Designing a nanobody against a PemK/MazF family toxin

An arginine, long and positively charged, stood in a loop of the target, a type II toxin-antitoxin system PemK/MazF family toxin from Alphaproteobacteria. A short strand followed the loop, and a helix lay nearby. Every structure and outcome described here was computed, and no binding was measured.

Target sequence: MTFEPFDVVVLPFPYSDRLAEKRRPALVVSAAGMGASLERLWVAMITTDRDRRLFGDASIGDPDAAGLPAASIIRASKIATIELTHVVRRAGRLATADQDAARLALKACAGF

Starting nanobody: EVQLVESGGGLVQAGGSLRLSCVASGISIRYDIMAWYRQPPGNERDWVATILLGLTSYADSVKGRFTVSRDNAKNTLYLQMNSLEPEDTATYYCWDYSAGIWGQGTLVTVSS

Predicted starting complex, target first:
């Protein structure tokens, strides 16, 4: 039950901008050692909402590798801390090019 | 209408240089995650380079030879290709990760 950065996981909706609890994909962005030590993950939202373009949005070029059935966007500006026990399952892992895009987006959003 | 149009491809001898351009219209790419991909004849599309603001990342096969850059005033993404090798022969595509849009491609042929 360890997750690595750039694993795609299914979990309850991590942001509180909607009250209804739904299962959503999310991108693991925390180091595996953090999860093991704190039993928590940092995740970035994954969404299919193409009508909004936010800074740090990255379209997933290979959704099959990520275990995603539809064209999806990593929203690097929407980060949440979730408890490890709330992860329903691992859906997949980003392909290498998508990992690089996510890495750049996260770095830019974090200000490093 | 949003589109990306690549240009600058052609026939070049090994060891030569080319600069590819990707002009965006209908959107500003200033804050977008932009990438170059290439598709060698009869093969799958391979990632080449990604840029977001001043942050860049490169495939190992092109590091030190290729440079991705952007001119925001011209809304244009560039790929400077130096020390070209026959294995660099491919159709080169520009990709906007933030908008989820491909260009049409430009063919680069490197002869020995």
């Amino acid at each position: 039950m360890t997750f690595e950065p750039f694993d795609v996981v299914v979990l309850p909706f991590p942001y509180s901008d909607r009250l209804a609890e739904k299962r959503r994909p999310a991108l693991v962005v925390s180091a595996a050692g953090m999860g093991a030590s704190l039993e928590r993950l940092w995740v970035a939202m994954i969404t299919t909402d193409r009508d909004r373009r936010l800074f740090g949005d990255a379209s997933i070029g290979d959704p099959d590798a990520a275990g995603l059935p539809a064209a999806s966007i990593i929203r690097a500006s929407k980060i949440a801390t979730i408890e490890l026990t709330h992860v329903v399952r691992r859906a997949g892992r980003l392909a290498t090019a998508d990992q690089d895009a996510a890495r750049l987006a996260l770095k830019a959003c974090a200000g490093f | 209408e949003v589109q990306l149009v690549e240009s600058g491809g052609g026939l070049v001898q090994a060891g030569g240089s080319l600069r590819l351009s990707c002009v965006a219209s209908g959107i500003s790419i200033r804050y977008d995650i932009m990438a170059w991909y290439r598709q060698p004849p009869g093969n799958e599309r391979d990632w080449v380079a990604t840029i977001l603001l001043g942050l860049t990342s490169y495939a190992d096969s092109v590091k030190g030879r290729f440079t991705v850059s952007r001119d925001n005033a011209k809304n244009t993404l560039y790929l400077q290709m130096n020390s070209l090798e026959p294995e660099d022969t491919a159709t080169y595509y520009c990709w906007d990760y933030s908008a989820g849009i491909w260009g049409q491609g430009t063919l680069v042929t490197v002869s020995s």

Residues are numbered sequentially along each chain, not by an antibody scheme. Changes were always made in the binder, and each variant was compared with its parent, the best design up to that point.

Y97I and S98T, both in CDR3, together gave a large predicted gain. The starting design had no reliable modelled pose, but now binder I97 lay against target A58 and S59 and hydrogen-bonded to S59 backbone to backbone. Binder T98 rested on target R53 and D57, hydrogen-bonding to the D57 backbone. Both new residues are β-branched and may have favored an extended chain beside the target strand. This variant became the parent.

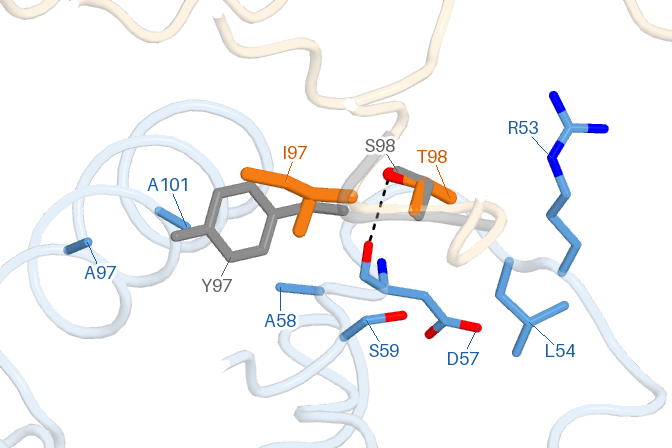
Y97I and S98T near target R53, D57, A58 and S59, with old side chains gray, new ones orange and target residues blue. Each close-up shows one of several predicted models, with close polar atoms joined by dashes; only those that persist from model to model count as bonds in the text.

S57G in CDR2, with I97Q, was predicted to boost binding. Binder Q97 kept the isoleucine's contacts and added hydrogen bonds to target D98 and the S59 backbone, as an amide can and a hydrocarbon cannot. Binder G57, like the serine, only grazed target D100 and L104, while binder T98 lost its packing on target R53. The shares of the changes could not be separated, and both were carried forward.

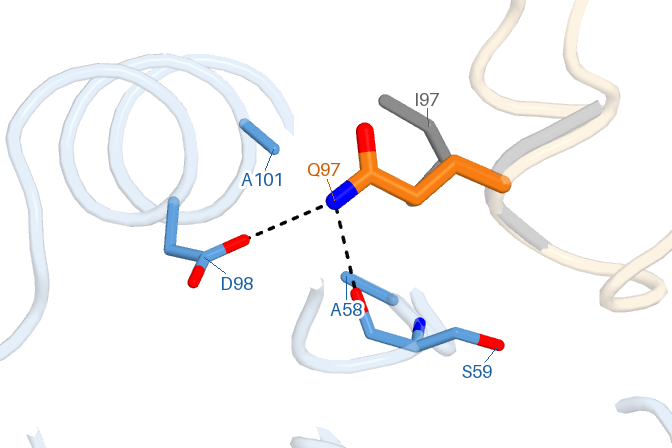
I97Q beside target A58, S59, D98 and A101.

The CDR2 pair L53R and L55I was expected to hurt badly. In the parent, binder L53 lay on target F55, and binder L55 on L104, K107 and A108 of the target helix. The variant had no credible pose. A charge on a nonpolar patch or an altered branch shape could have been responsible.

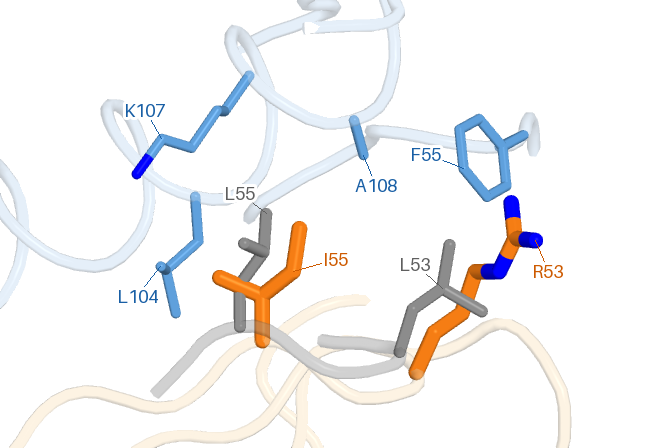
L53R and L55I with target F55, L104, K107 and A108.

L55P with G57S brought a predicted loss. Binder P55 only brushed target L104, giving up the leucine's broad contact with the helix. Binder S57 settled against target D100 and binder T98 regained target R53, but these contacts evidently did not compensate.

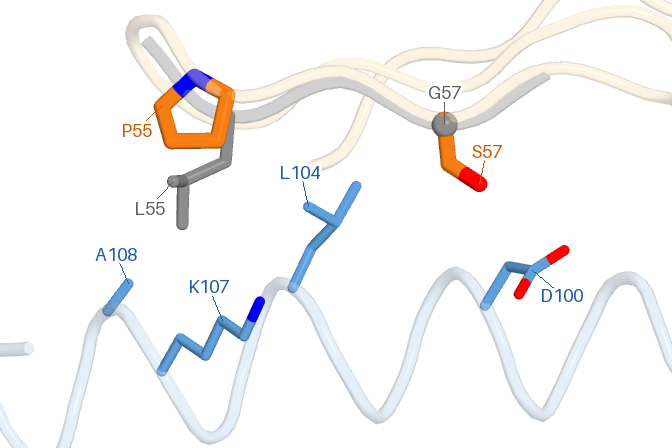
L55P and G57S near target D100, L104, K107 and A108.

L52F, also in CDR2, had essentially no predicted effect. The ring kept the leucine's contacts with target L104, A105 and A108 and also reached F55 and G56. The site apparently had room for a larger nonpolar group without rewarding it, and leucine stayed.

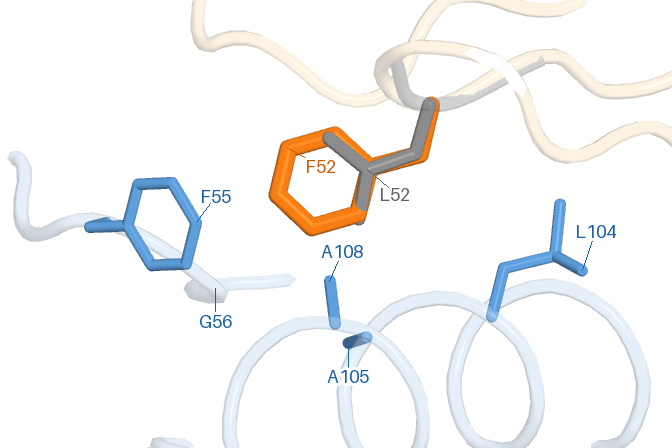
L52F among target F55, G56, L104, A105 and A108.

Y31L in CDR1 and T50N in CDR2 left predicted binding about level. Binder residue 31 still lay on target F55, and binder residue 50 on target L104. Neither contact seemed to need its original side chain, and the parent was retained.

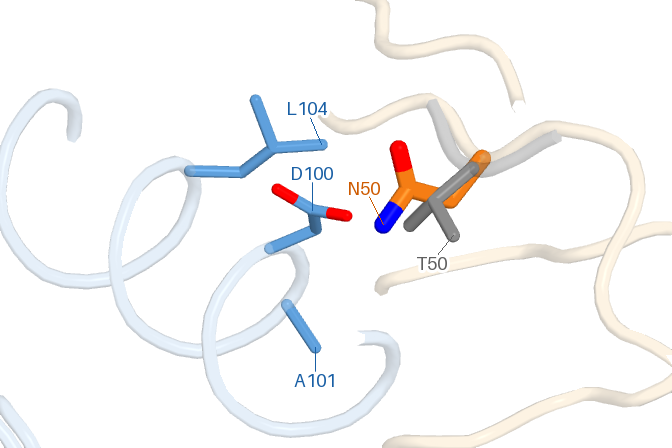
T50N beside target D100, A101 and L104.

For I27Y and I33M in CDR1, the predicted effect was neutral. Binder Y27 rested on target R53 as the isoleucine had. The longer binder M33 reached beyond target A58 to A101 and A105, but binder Q97 lost its hydrogen bond to target D98, perhaps offsetting any benefit. Neither change was kept.

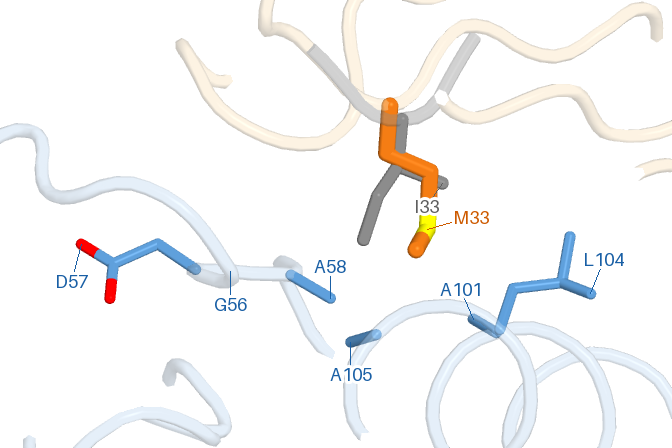
I33M near target A58, A101 and A105.

Combining L53I with T98P was predicted to diminish binding sharply. No dependable pose remained to show binder residue 53 on target F55 or binder residue 98 on target D57. Proline lacks a backbone NH and the threonine's hydroxyl, so it may have disrupted hydrogen bonding to the strand, although the isoleucine could also have contributed.

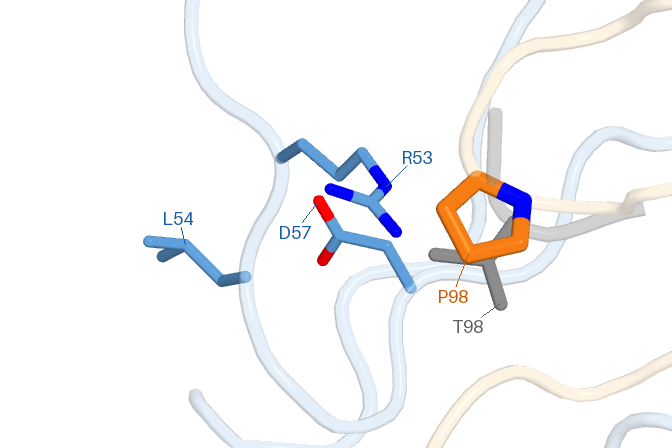
T98P laid onto the parent's pose, with target R53, L54 and D57.

Q97Y and T98S, which restored the starting CDR3, produced a large predicted loss. Binder Y97 kept most of the glutamine's contacts, traded a hydrogen bond to the target S59 backbone for one to the A97 backbone, and touched A101. Binder Y37 also met target A97. Binder S98 still hydrogen-bonded to target D57 but no longer packed against it. The missing methyl group may have mattered, though these contacts hardly explained so large a drop.

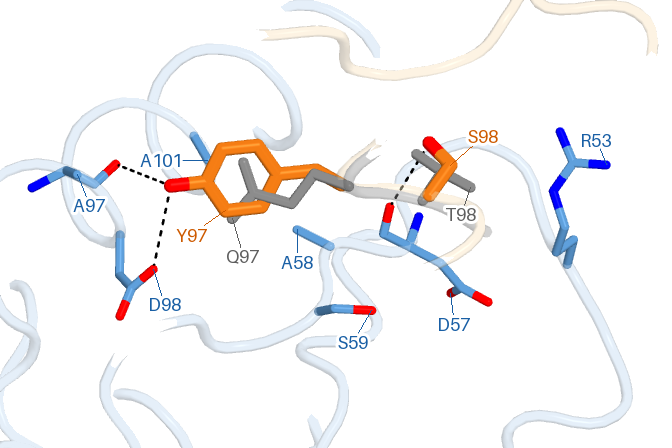
Q97Y and T98S with target D57, A58, S59, A97, D98 and A101.

D32S in CDR1, paired with T98S, was expected to hurt considerably. The salt bridge from binder D32 to target R53 gave way to a hydrogen bond, and binder S98 again lost the packing on target D57. A second steep fall with S98 pointed toward the threonine, without isolating it.

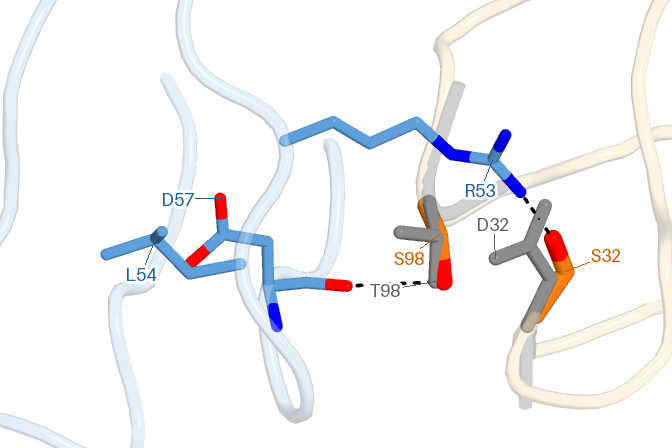
D32S and T98S near target R53, L54 and D57.

G100Y in CDR3 was expected to help. The glycine had scarcely reached target S59, whereas the tyrosine lay against both S59 and target R50. An aromatic face suits the flat, charged end of an arginine, and the added surface probably accounted for the predicted gain. This variant became the parent.

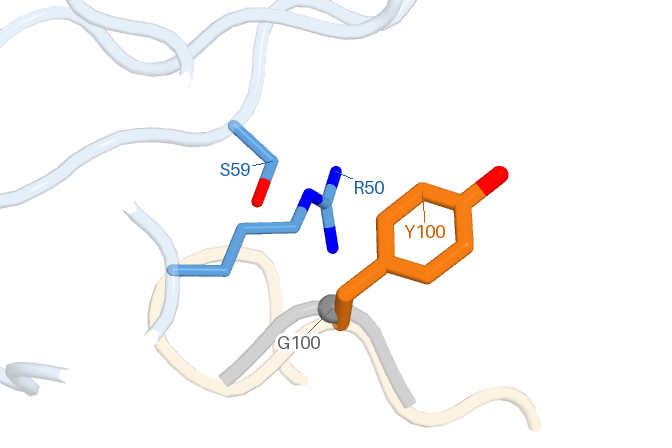
G100Y beside target R50 and S59.

The predicted effect of S28R in CDR1 with T98Q was strongly negative. Binder S28 had hydrogen-bonded through its backbone to target R53, and binder T98 had held target D57, but the variant had no convincing pose. Repulsion between arginines and a poor fit for the longer glutamine were both plausible causes.

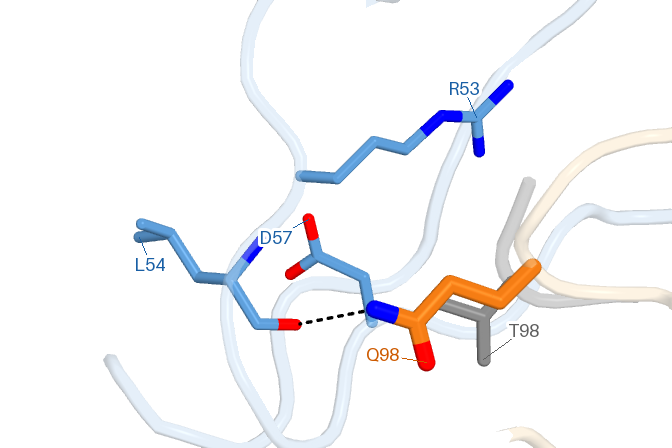
T98Q with target R53, L54 and D57.

S28A and A99S were also predicted to diminish binding greatly, leaving no reliable pose. Alanine could in principle have kept the backbone bond from binder residue 28 to target R53, and binder A99 in CDR3 had only skimmed that arginine. The contacts did not explain this result.

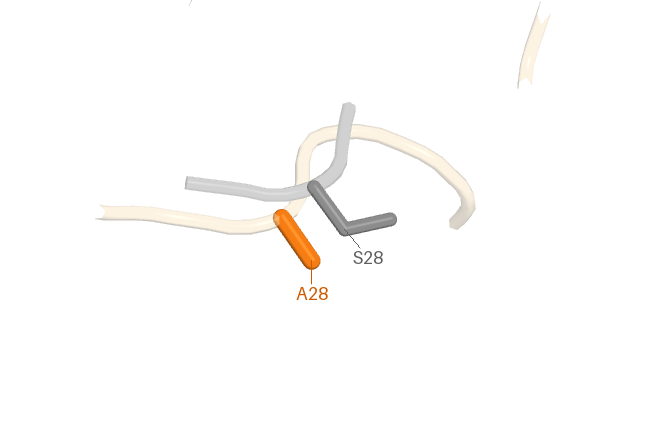
S28A, with no target residue close enough to be drawn.

With D32N and I33T came a large predicted loss, and the pose became uncertain. Asparagine removed the charge that had paired with target R53, while threonine put a smaller, polar group where binder I33 had covered target A58. Either change, or their combination, could have been the cause.

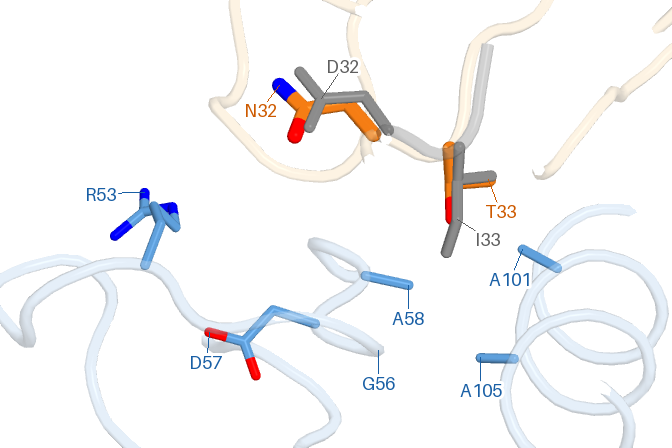
D32N and I33T near target R53, G56, D57 and A58.

I51P in CDR2 and W95F at the base of CDR3 were expected to hurt severely. Binder I51 had made only glancing contact with target L104, while binder W95 had covered target S59 and G61. The variant had no trustworthy pose. Proline may have distorted the nanobody's own strand, or the smaller ring may have covered too little.

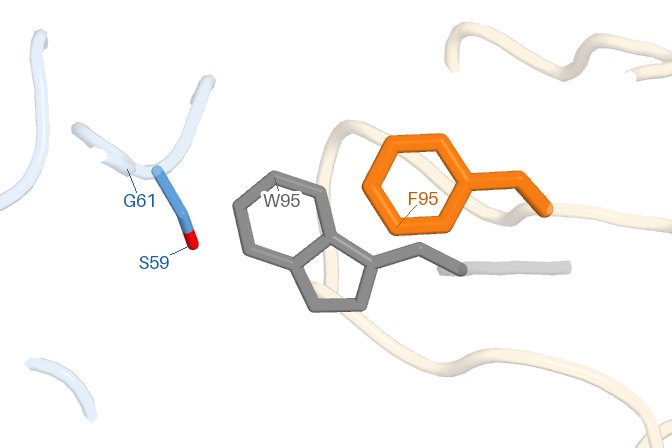
W95F beside target S59 and G61.

D32Q alone left predicted binding roughly unchanged. Binder Q32 made no lasting contact, so the salt bridge to target R53 disappeared. Binder I27 and S28 also let go of R53, and binder W95 of target S59, while the backbone of binder T98 gained a hydrogen bond to R53. The salt bridge thus appeared dispensable, suggesting that lost charge alone did not explain the results with D32S and D32N. The parent was kept.

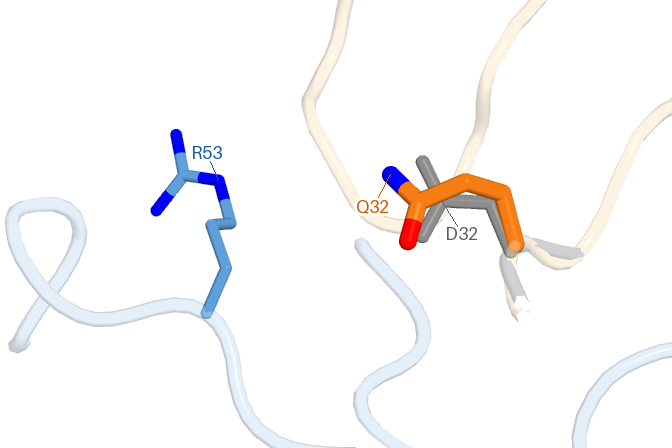
D32Q near target R53.

For G57H, the predicted effect was strongly negative. Binder H57 packed on target D100 and hydrogen-bonded to it, where glycine had hardly touched the helix. The new contacts did not explain the loss, but a side chain here may have crowded the interface or strained CDR2. That would also fit the earlier variants, in which glycine was preferred to serine.

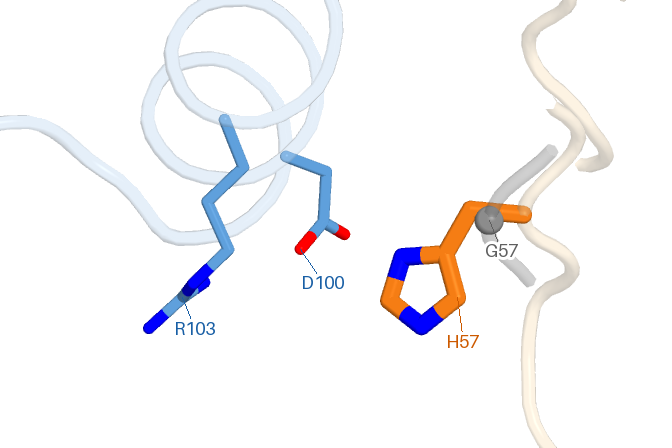
G57H with target D100 and R103.

T50I with W95N gave a large predicted loss and no dependable pose. Binder T50 had rested on target L104, and binder W95 on target S59 and G61. Since position 50 had tolerated asparagine and both variants lacking W95 fared poorly, removing the broad ring was the likelier cause, though it was never tested alone.

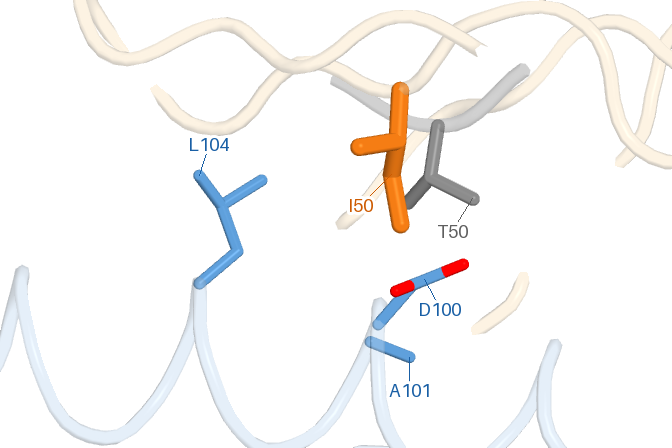
T50I near target D100, A101 and L104.

The best design overall was the G100Y variant, which differed from the start by S57G, Y97Q, S98T and G100Y. It had a confidently modelled interface and a large predicted gain over the starting nanobody.

Final sequence: EVQLVESGGGLVQAGGSLRLSCVASGISIRYDIMAWYRQPPGNERDWVATILLGLTGYADSVKGRFTVSRDNAKNTLYLQMNSLEPEDTATYYCWDQTAYIWGQGTLVTVSS

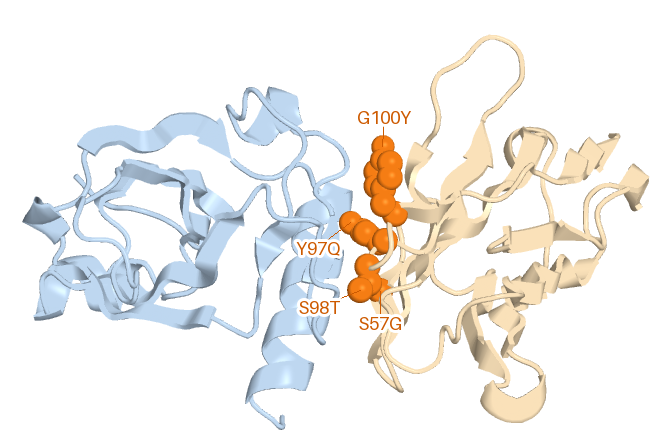
The whole final complex, with the target pale blue, the binder pale orange and side chains that differ from the start as orange spheres.

The predictions favored a CDR3 laid along target D57, A58 and S59. Binder position 97 supplied backbone pairing, with glutamine adding side-chain hydrogen bonds, and threonine at 98 combined packing with a hydrogen bond. Tyrosine at binder 100 covered target R50 and S59, and tryptophan at 95 covered S59 and G61. On the target helix, the favored design placed binder L52 and L55 against L104 and A108, with framework W47 on A97 and D100 and glycine at binder 57. Nonpolar side chains at binder 31, 33 and 53 met target F55 and A58. Target R53 contacted binder I27, S28 and D32, although its salt bridge seemed optional.

The predictions argued most directly against histidine at binder 57. Less certainly, because these changes came in pairs, they discouraged replacing binder S28, L53, L55, W95 or T98, making position 33 polar, or introducing proline at 51, 55 or 98. Extra bulk at binder 27, 33 and 52 was tolerated but brought no predicted gain.